The target is the sugar-non-specific nuclease inhibitor NuiA-like protein from Hymenobacteraceae.

Target sequence: MPSSLQQLEQAVQGLWFISESESALEPFSLPAGTSLETEADFLKAIGVTGQPVEQVTLPYFFRNMVRQDQEDPAQQAIAQRFIALQQWLETNLQEVRVYRVGQIQIQAYVVGKTTEGAWLGLKTTLIET

Starting nanobody, numbered sequentially along the chain: ELQLVESGGGLVQAGGSLTVSCAASGFTLSSYIMHWSRQAPGKERELVATIPSAGAITYADTVKGRFTISRDNAKNTLYLQMNSLKPEDTAMYYCARLVFGRGGSSYWGQGTQVTVSG

Predicted structure:
């Protein structure tokens, strides 16, 4: 069985998060023992200061990526990958949350806790004007 | 006005080659995820190839190794080079600009017919 990181890398290969821009999803991790009790803890963990941060749920973050009501087979293929990705994250990680850092150009981080206590997830960029 | 206009379709013998083109106007083609899809009579539209603004091109398993998607930024044109054509490749071929999100639908061309005989 490939590791959780390897599974996540494979799940997002060639996958794009689409907002007003299109951005790859990149695997992301923080060490075991990292505290994420507050949004400020998260900013500290990624070395960011002076940026707004907002926490949202994973279903909300993926809401537009998982829609299957369009007649475009490329959109449908991407949606199926995001549905599977959301299910993987919810099944394999605990305490899954999404941090949105910045405004207009937003760095979005999906993170959840592994059974070993490390944080694993994904990073991507959004444009929202 | 956004427009996608496919051309270059026609009748070709099995084993032959054909290139279809998609001229884009009203937007910069290279800034978006573009794809070719096809629809044979009585079948659903199926994805053939996808070219993102940056990153890896993808192909349907049924065309991998035979078809090549590309673009020419100076001409704002998308291409599909089809080699080793088979009768099952017979379909209407459409280029599209992929769109996600609220109120958005992908932009489609009118299609160009490819017919493979033999």
């Amino acid at each position: 069985m490939p590791s959780s990181l390897q599974q996540l890398e494979q799940a997002v290969q060639g996958l794009w998060f689409i907002s007003e821009s299109e951005s790859a999803l990149e695997p992301f991790s923080l060490p075991a023992g990292t505290s994420l009790e507050t949004e400020a803890d998260f900013l500290k963990a990624i070395g960011v200061t002076g940026q707004p941060v907002e926490q949202v749920t994973l279903p909300y973050f993926f809401r537009n990526m998982v829609r299957q009501d369009q007649e475009d087979p490329a959109q449908q293929a991407i949606a199926q990958r995001f549905i599977a990705l959301q299910q993987w994250l919810e099944t394999n990680l605990q305490e899954v949350r999404v941090y949105r850092v910045g405004q207009i150009q937003i760095q979005a981080y999906v993170v959840g806790k592994t059974t070993e206590g490390a944080w694993l997830g994904l990073k991507t960029t959004l444009i929202e004007t | 006005e956004l427009q996608l206009v496919e051309s270059g379709g026609g009748l070709v013998q099995a084993g032959g080659s054909l290139t279809v083109s998609c001229a884009a106007s009203g937007f910069t083609l290279s800034s978006y995820i573009m794809h070719w899809s096809r629809q044979a009579p009585g079948k659903e539209r199926e994805l053939v190839a996808t070219i993102p603004s940056a990153g890896a091109i993808t192909y349907a398993d049924t065309v991998k190794g035979r078809f090549t998607i590309s673009r020419d930024n100076a001409k704002n044109t998308l291409y599909l080079q089809m080699n080793s054509l088979k009768p099952e490749d017979t379909a209407m071929y459409y280029c599209a600009r992929l769109v996600f999100g609220r109120g958005g639908s992908s932009y489609w061309g009118q299609g160009t017919q490819v017919t493979v005989s033999g």

Every structure and outcome here comes from a computed prediction, not from a measurement.

What does Y32R/A54L/F100Y do to the starting nanobody? Binder Tyr32 and Ala54 only graze target Glu22 and Trp16, respectively, while Phe100 in CDR3 rests against the target's Ile18, Met65, Gln75 and Ile78. Predicted affinity falls sharply, and the mutant has no reliable placement. A hydroxyl may be unwelcome in that largely nonpolar patch, but any of the swaps could be responsible.

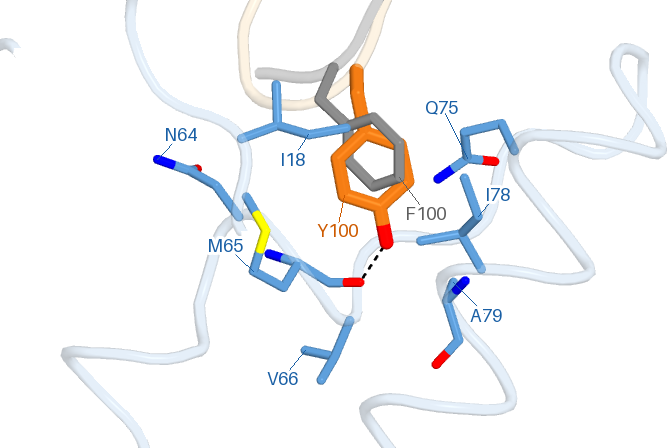
F100Y is shown near target Ile18, Met65, Gln75 and Ile78, with the old side chain gray, the new one orange and target residues blue. The close-ups each come from a single predicted structure, whose polar contacts are dashed; the text counts only contacts that most of the models share.

How about G55E/S106R? The binder's Gly55 in CDR2 brushes target Trp16, and its Ser106 in CDR3 hydrogen-bonds to target Asp72. This mutant ranks far lower, and its binding mode is uncertain. Although arginine seems a natural partner for aspartate, its length may prevent the close fit that serine makes.

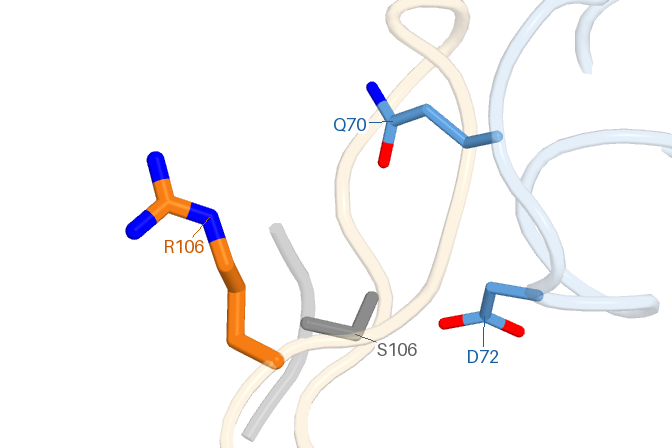
S106R appears beside target Gln70 and Asp72, with the mutant laid onto the parent's pose.

Where does H35Y/F100Q land? Binder His35 in CDR1 hydrogen-bonds to target Asp72 and touches Ala74, while binder Phe100 covers the nonpolar patch. The pair comes out behind in the prediction, with no dependable pose. Tyrosine may not reproduce histidine's bonding geometry, and glutamine is probably too polar for the patch.

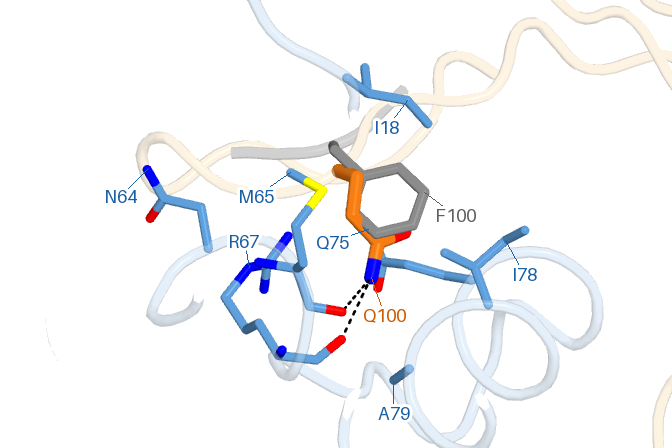
F100Q is drawn among target Ile18, Met65, Gln75 and Ile78.

What happens with F100M/G101K? Binder Phe100 again starts on that patch, and its neighbour Gly101 hardly reaches target Asn64. The modelled interface improves, and this mutant becomes the parent sequence. Met100 keeps the patch contacts, and the backbones of binder Met100, Lys101 and Gly104 now hydrogen-bond to target Arg67. Binder Arg102 gains a backbone bond to target Asn64, though binder Pro52 slips off target Trp16. Flexible methionine may let the loop settle while lysine restricts its backbone more than glycine does, but the credit belongs to the pair.

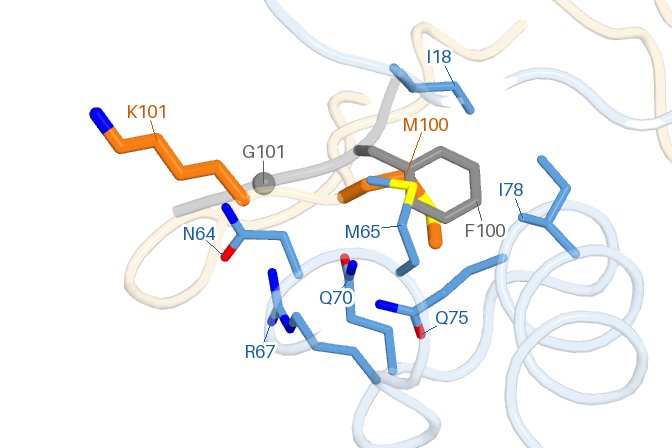
F100M/G101K is shown with target Ile18, Asn64, Met65, Arg67, Gln75 and Ile78.

What should we expect from S105E/S106F, further along CDR3? Binder Ser105 skims target Gln70, whereas Ser106 hydrogen-bonds to both Gln70 and Asp72 of the target. The change is predicted to be very harmful, and no clear pose emerges. Phenylalanine cannot replace serine's side-chain bonds, and glutamate may be repelled by this acidic target loop.

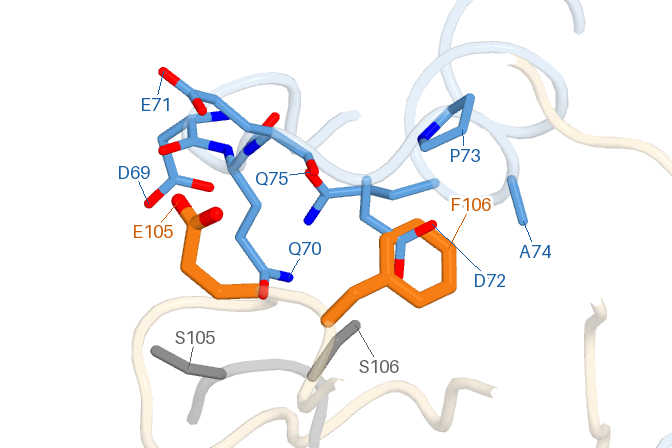
S105E/S106F is overlaid on the parent's pose near target Asp69, Gln70, Glu71 and Asp72.

How does I33V/S53R/A54L fare? Binder Ile33 in CDR1 lies against target Ile18 and Glu22. In CDR2, Ser53 and Ala54 both make backbone hydrogen bonds to that glutamate, and the serine side chain bonds to it too. Predicted affinity rises, so all three swaps enter the parent sequence. Val33 touches only Glu22, Arg53 and Leu54 keep the backbone bonds, and binder Gly55 adds another. Binder His35 also packs against target Asp72. Positive charge near Glu22 may help, although no salt bridge appears in this model and no swap is tested alone.

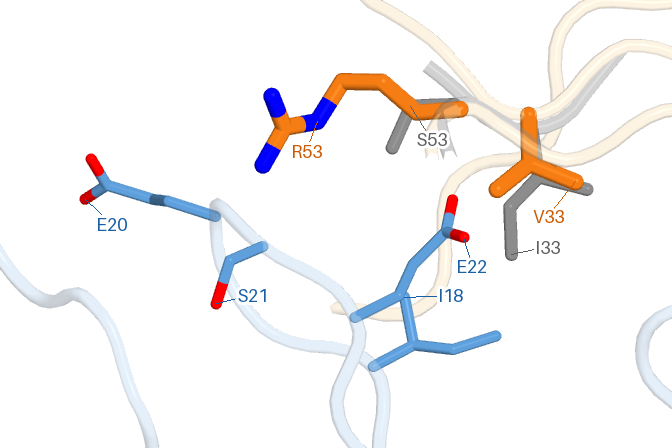
I33V/S53R appears with target Ile18, Glu20, Ser21 and Glu22.

Which way does V33F/K101G move things? Binder Val33 contacts target Glu22, and binder Lys101 leans on target Asn64 while its backbone bonds to Arg67. The mutant ranks lower. Phe33 reaches target Ile18 and Ile78, and Gly101 keeps the backbone bond, but binder Arg102 stops packing against target Arg63 and Arg67, as does binder His35 against Asp72. Glycine may loosen CDR3, though its effect cannot be separated from the ring's.

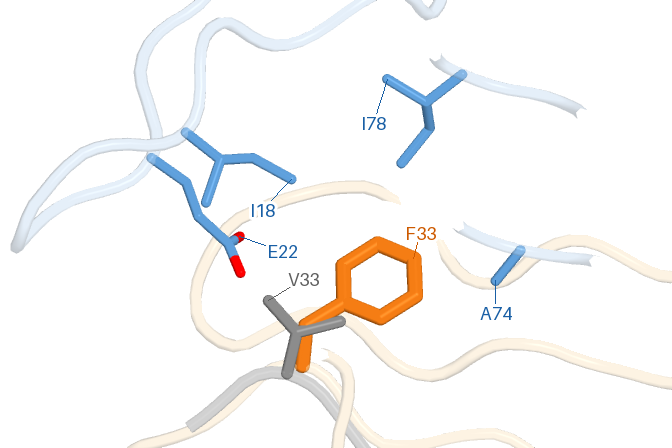
V33F is drawn beside target Ile18, Glu22, Ala74 and Ile78.

What if R53S/M100F/K101G restores three starting residues? The binder's Arg53 backbone bonds to target Glu22, its Met100 fills the nonpolar patch, and its Lys101 touches target Asn64; the latter two also bond to target Arg67. The modelled interface deteriorates badly. Ser53 regains its side-chain bond to Glu22, and Phe100 covers the patch but lacks the Arg67 bond. Backbone bonds from binder Gly55 to Glu22 and binder Arg102 to Asn64 also disappear. This suggests that Met100 and Lys101 together help position the surrounding backbone.

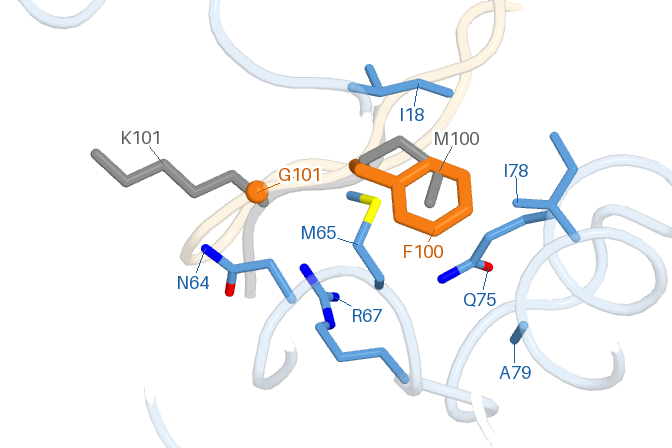
M100F/K101G is shown near target Ile18, Asn64, Met65, Arg67 and Gln75.

What comes of the conservative CDR3 swaps L98I/R102K? Binder Leu98 touches target Gln75. Binder Arg102 lies along target Arg63 and Arg67, hydrogen-bonds to the Arg63 backbone and makes a backbone bond to Asn64. Predicted affinity falls. Ile98 adds contact with target Ala74, but Lys102 loses hold of Arg63 while keeping its other partners. Arginine's longer reach and broad guanidinium group probably suit this spot, though the branched isoleucine may share the blame.

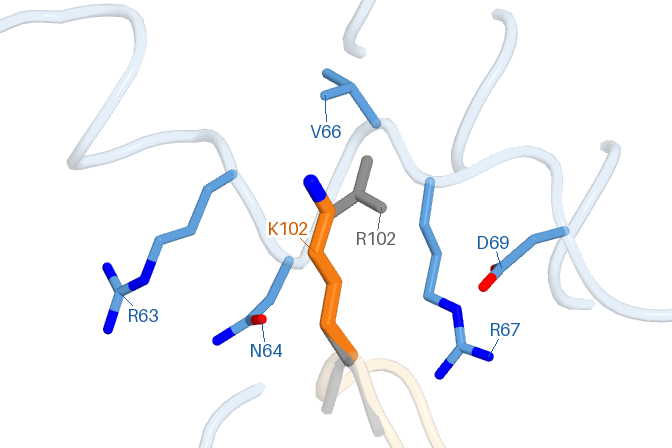
R102K appears alongside target Arg63, Asn64 and Arg67.

And R53E/S106R? Binder Arg53 has its backbone bond to target Glu22, and binder Ser106 bonds to target Gln70 and Asp72. The mutant comes out far behind in the prediction, without a trustworthy pose. Plausibly, glutamate is repelled by target Glu20 and Glu22, while arginine disrupts the serine's compact bonding network.

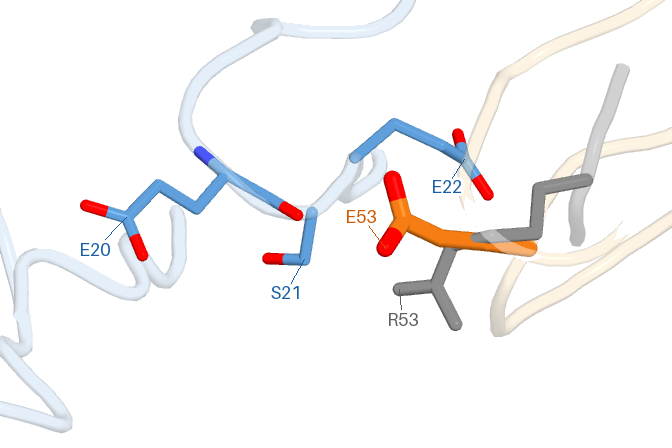
R53E is drawn next to target Glu20, Ser21 and Glu22.

How would you rank L54N/G103V/G104L? Binder Leu54 makes a backbone bond to target Glu22; in CDR3, Gly103 just brushes target Arg67 and Gly104 bonds to it through the backbone. This mutant ranks much lower and cannot be placed with confidence. With no contacts to inspect, we can only suspect that the loop needs the small size or flexibility of its glycines.

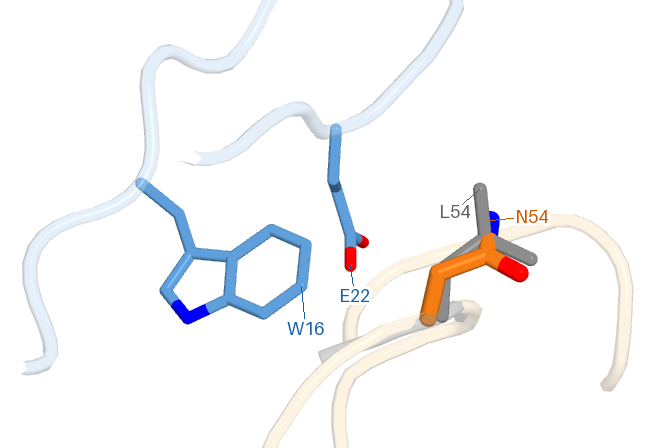
L54N is overlaid on the parent's pose beside target Trp16 and Glu22.

What follows from V33F/P52I? Binder Val33 rests on target Glu22, which Pro52 in CDR2 scarcely touches. The pair is predicted to be helpful and joins the parent sequence. Phe33 meets target Ile18 and Ile78, while Ile52 packs against target Trp16 and Glu22. Binder Ala56 also reaches Trp16, and binder Arg53 forms a salt bridge with Glu22, although the backbone bonds of binder Leu54 and Gly55 are lost. Fuller nonpolar packing and the charge pair may outweigh those losses. Since Phe33 makes the same contacts in the lower-ranking V33F/K101G, the accompanying swap appears to matter.

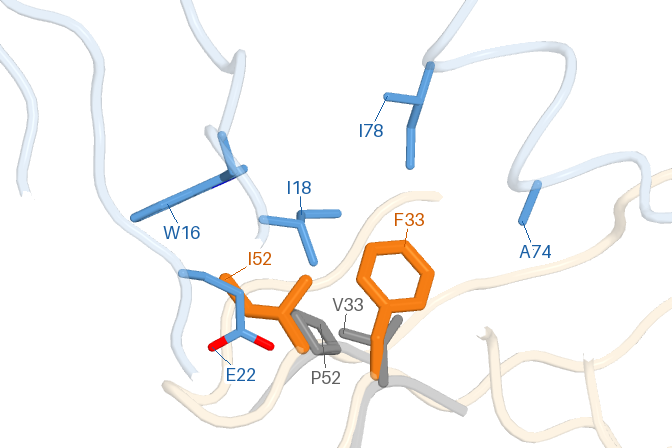
V33F/P52I is shown with target Trp16, Ile18, Glu22 and Ile78.

Where does R53S/T58N/G104L take us? Binder Arg53 now touches target Ser21 and pairs with Glu22, binder Thr58 has no steady partner, and the Gly104 backbone bonds to target Arg67. Predicted affinity drops steeply. Ser53 hydrogen-bonds to Glu22 in place of the salt bridge, and Asn58 only grazes the target. Leu104 moves onto the nonpolar patch, while binder Met100 loses target Met65 and binder His35 loses its bond to target Asp72. Leucine seems to compete for an occupied site and shift the binder.

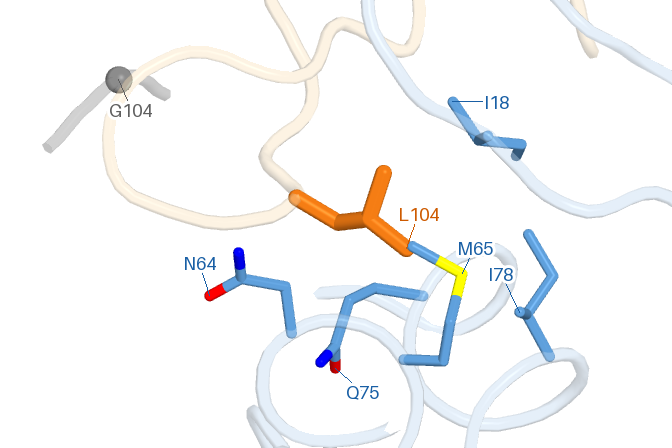
G104L appears among target Ile18, Met65, Gln75 and Ile78, with the parent laid onto the mutant's pose.

What about Y32T/I52T/G104F? Binder Tyr32 lightly touches target Glu22, binder Ile52 sits against target Trp16 and Glu22, and binder Gly104 bonds to target Arg67. The modelled interface deteriorates greatly. Thr32 has no stable contact and Thr52 keeps isoleucine's partners, but Phe104 leaves Arg67 for target Ile18, Met65 and Gln75. The binder's His35 and Val99 lose their bonds to target Asp72 and Gln70, respectively. Again, new packing at position 104 appears to cost established hydrogen bonds.

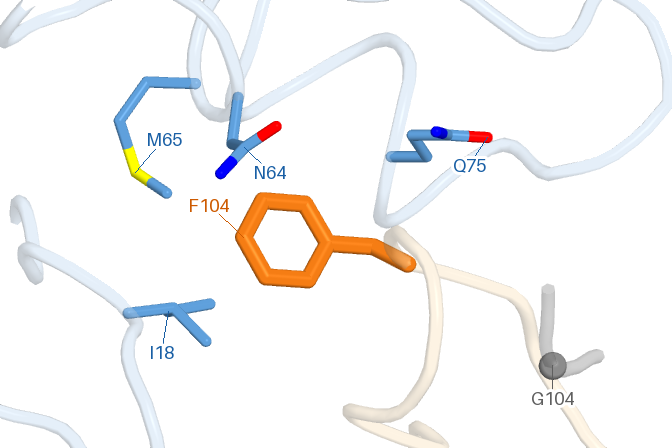
G104F is drawn with target Ile18, Asn64, Met65 and Gln75, with the parent superimposed on the mutant's pose.

How does F33S/R53Q compare with the parent sequence? Binder Phe33 covers target Ile18 and Ile78, and binder Arg53 holds the salt bridge to target Glu22. These swaps are predicted to be strongly harmful. Ser33 hydrogen-bonds to Glu22, and Gln53 packs against it and keeps the backbone bond. Such neutral, polar contacts probably cannot make up for both the ring's packing and the charge pair.

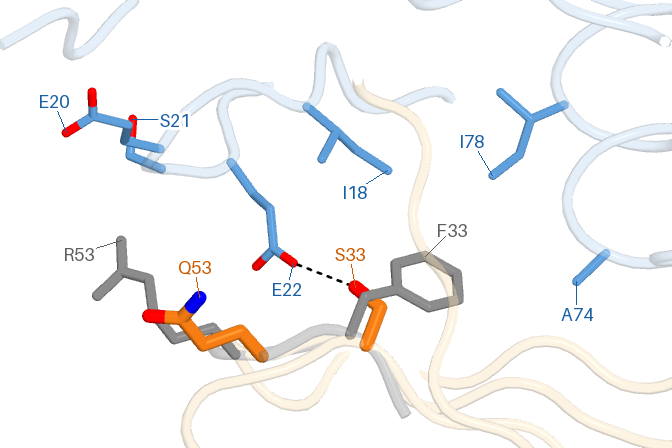
F33S/R53Q is shown near target Ile18, Ser21, Glu22 and Ile78.

What is the effect of R53Y/G104D? Binder Arg53 engages target Ser21 and Glu22, and binder Gly104 bonds to target Arg67. The mutant finishes far behind in the prediction. Tyr53 instead touches and hydrogen-bonds to target Gln10, Asp104 finds no lasting partner, and binder Ile52 loses Glu22. The binder appears displaced, perhaps because two of its loops lose anchors together.

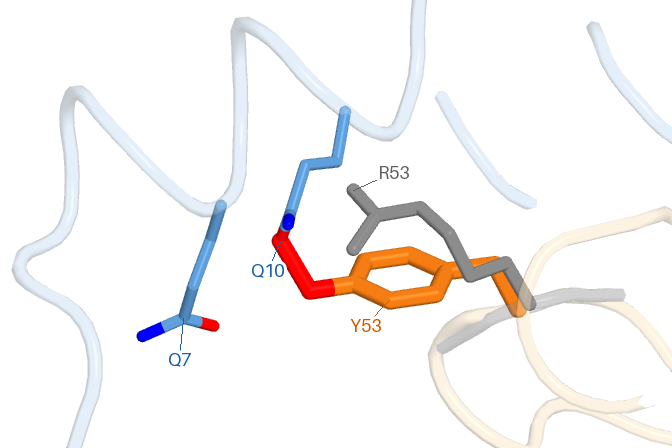
R53Y appears beside target Gln7 and Gln10, with the parent laid onto the mutant's pose.

The best design overall carries I33F/P52I/S53R/A54L/F100M/G101K. It ranks far higher than the start, and its interface is predicted with confidence.

Final sequence: ELQLVESGGGLVQAGGSLTVSCAASGFTLSSYFMHWSRQAPGKERELVATIIRLGAITYADTVKGRFTISRDNAKNTLYLQMNSLKPEDTAMYYCARLVMKRGGSSYWGQGTQVTVSG

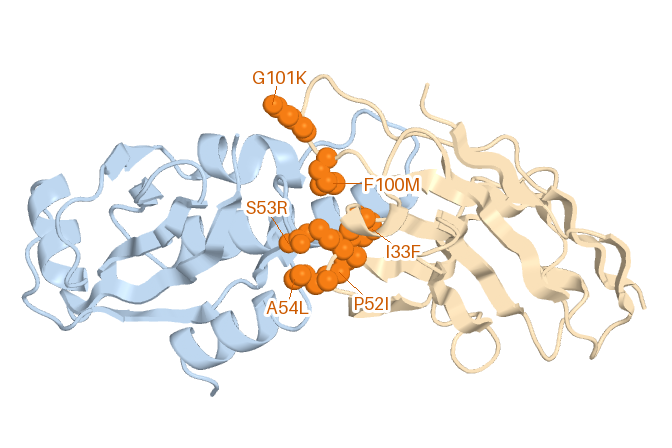
The whole final complex shows the target in pale blue and the binder in pale orange, with side chains that differ from the start as orange spheres.

So what does this target want from a binder? The predictions favor nonpolar side chains over its nonpolar surface: binder Met100 on target Ile18, Met65, Gln75 and Ile78, binder Phe33 on the same two isoleucines, and binder Ile52 and Ala56 on target Trp16. Framework Leu47 and Trp108 add packing around target Pro73.

Around that core, they favor arginine at binder position 53 facing target Glu22, histidine at 35 bonding to target Asp72, and a small serine at 106 bonding to target Gln70 and Asp72. They also favor a CDR3 with Lys101, Arg102 and Gly104, whose backbone bonds to target Asn64 and Arg67.

Mutants rank lower when they put bulk at binder position 106, replace Gly104, remove Arg53 or place tyrosine or glutamine at 100, though each of these comes with other swaps. The predictions favor added packing when it leaves the hydrogen bonds of His35 and CDR3 in place.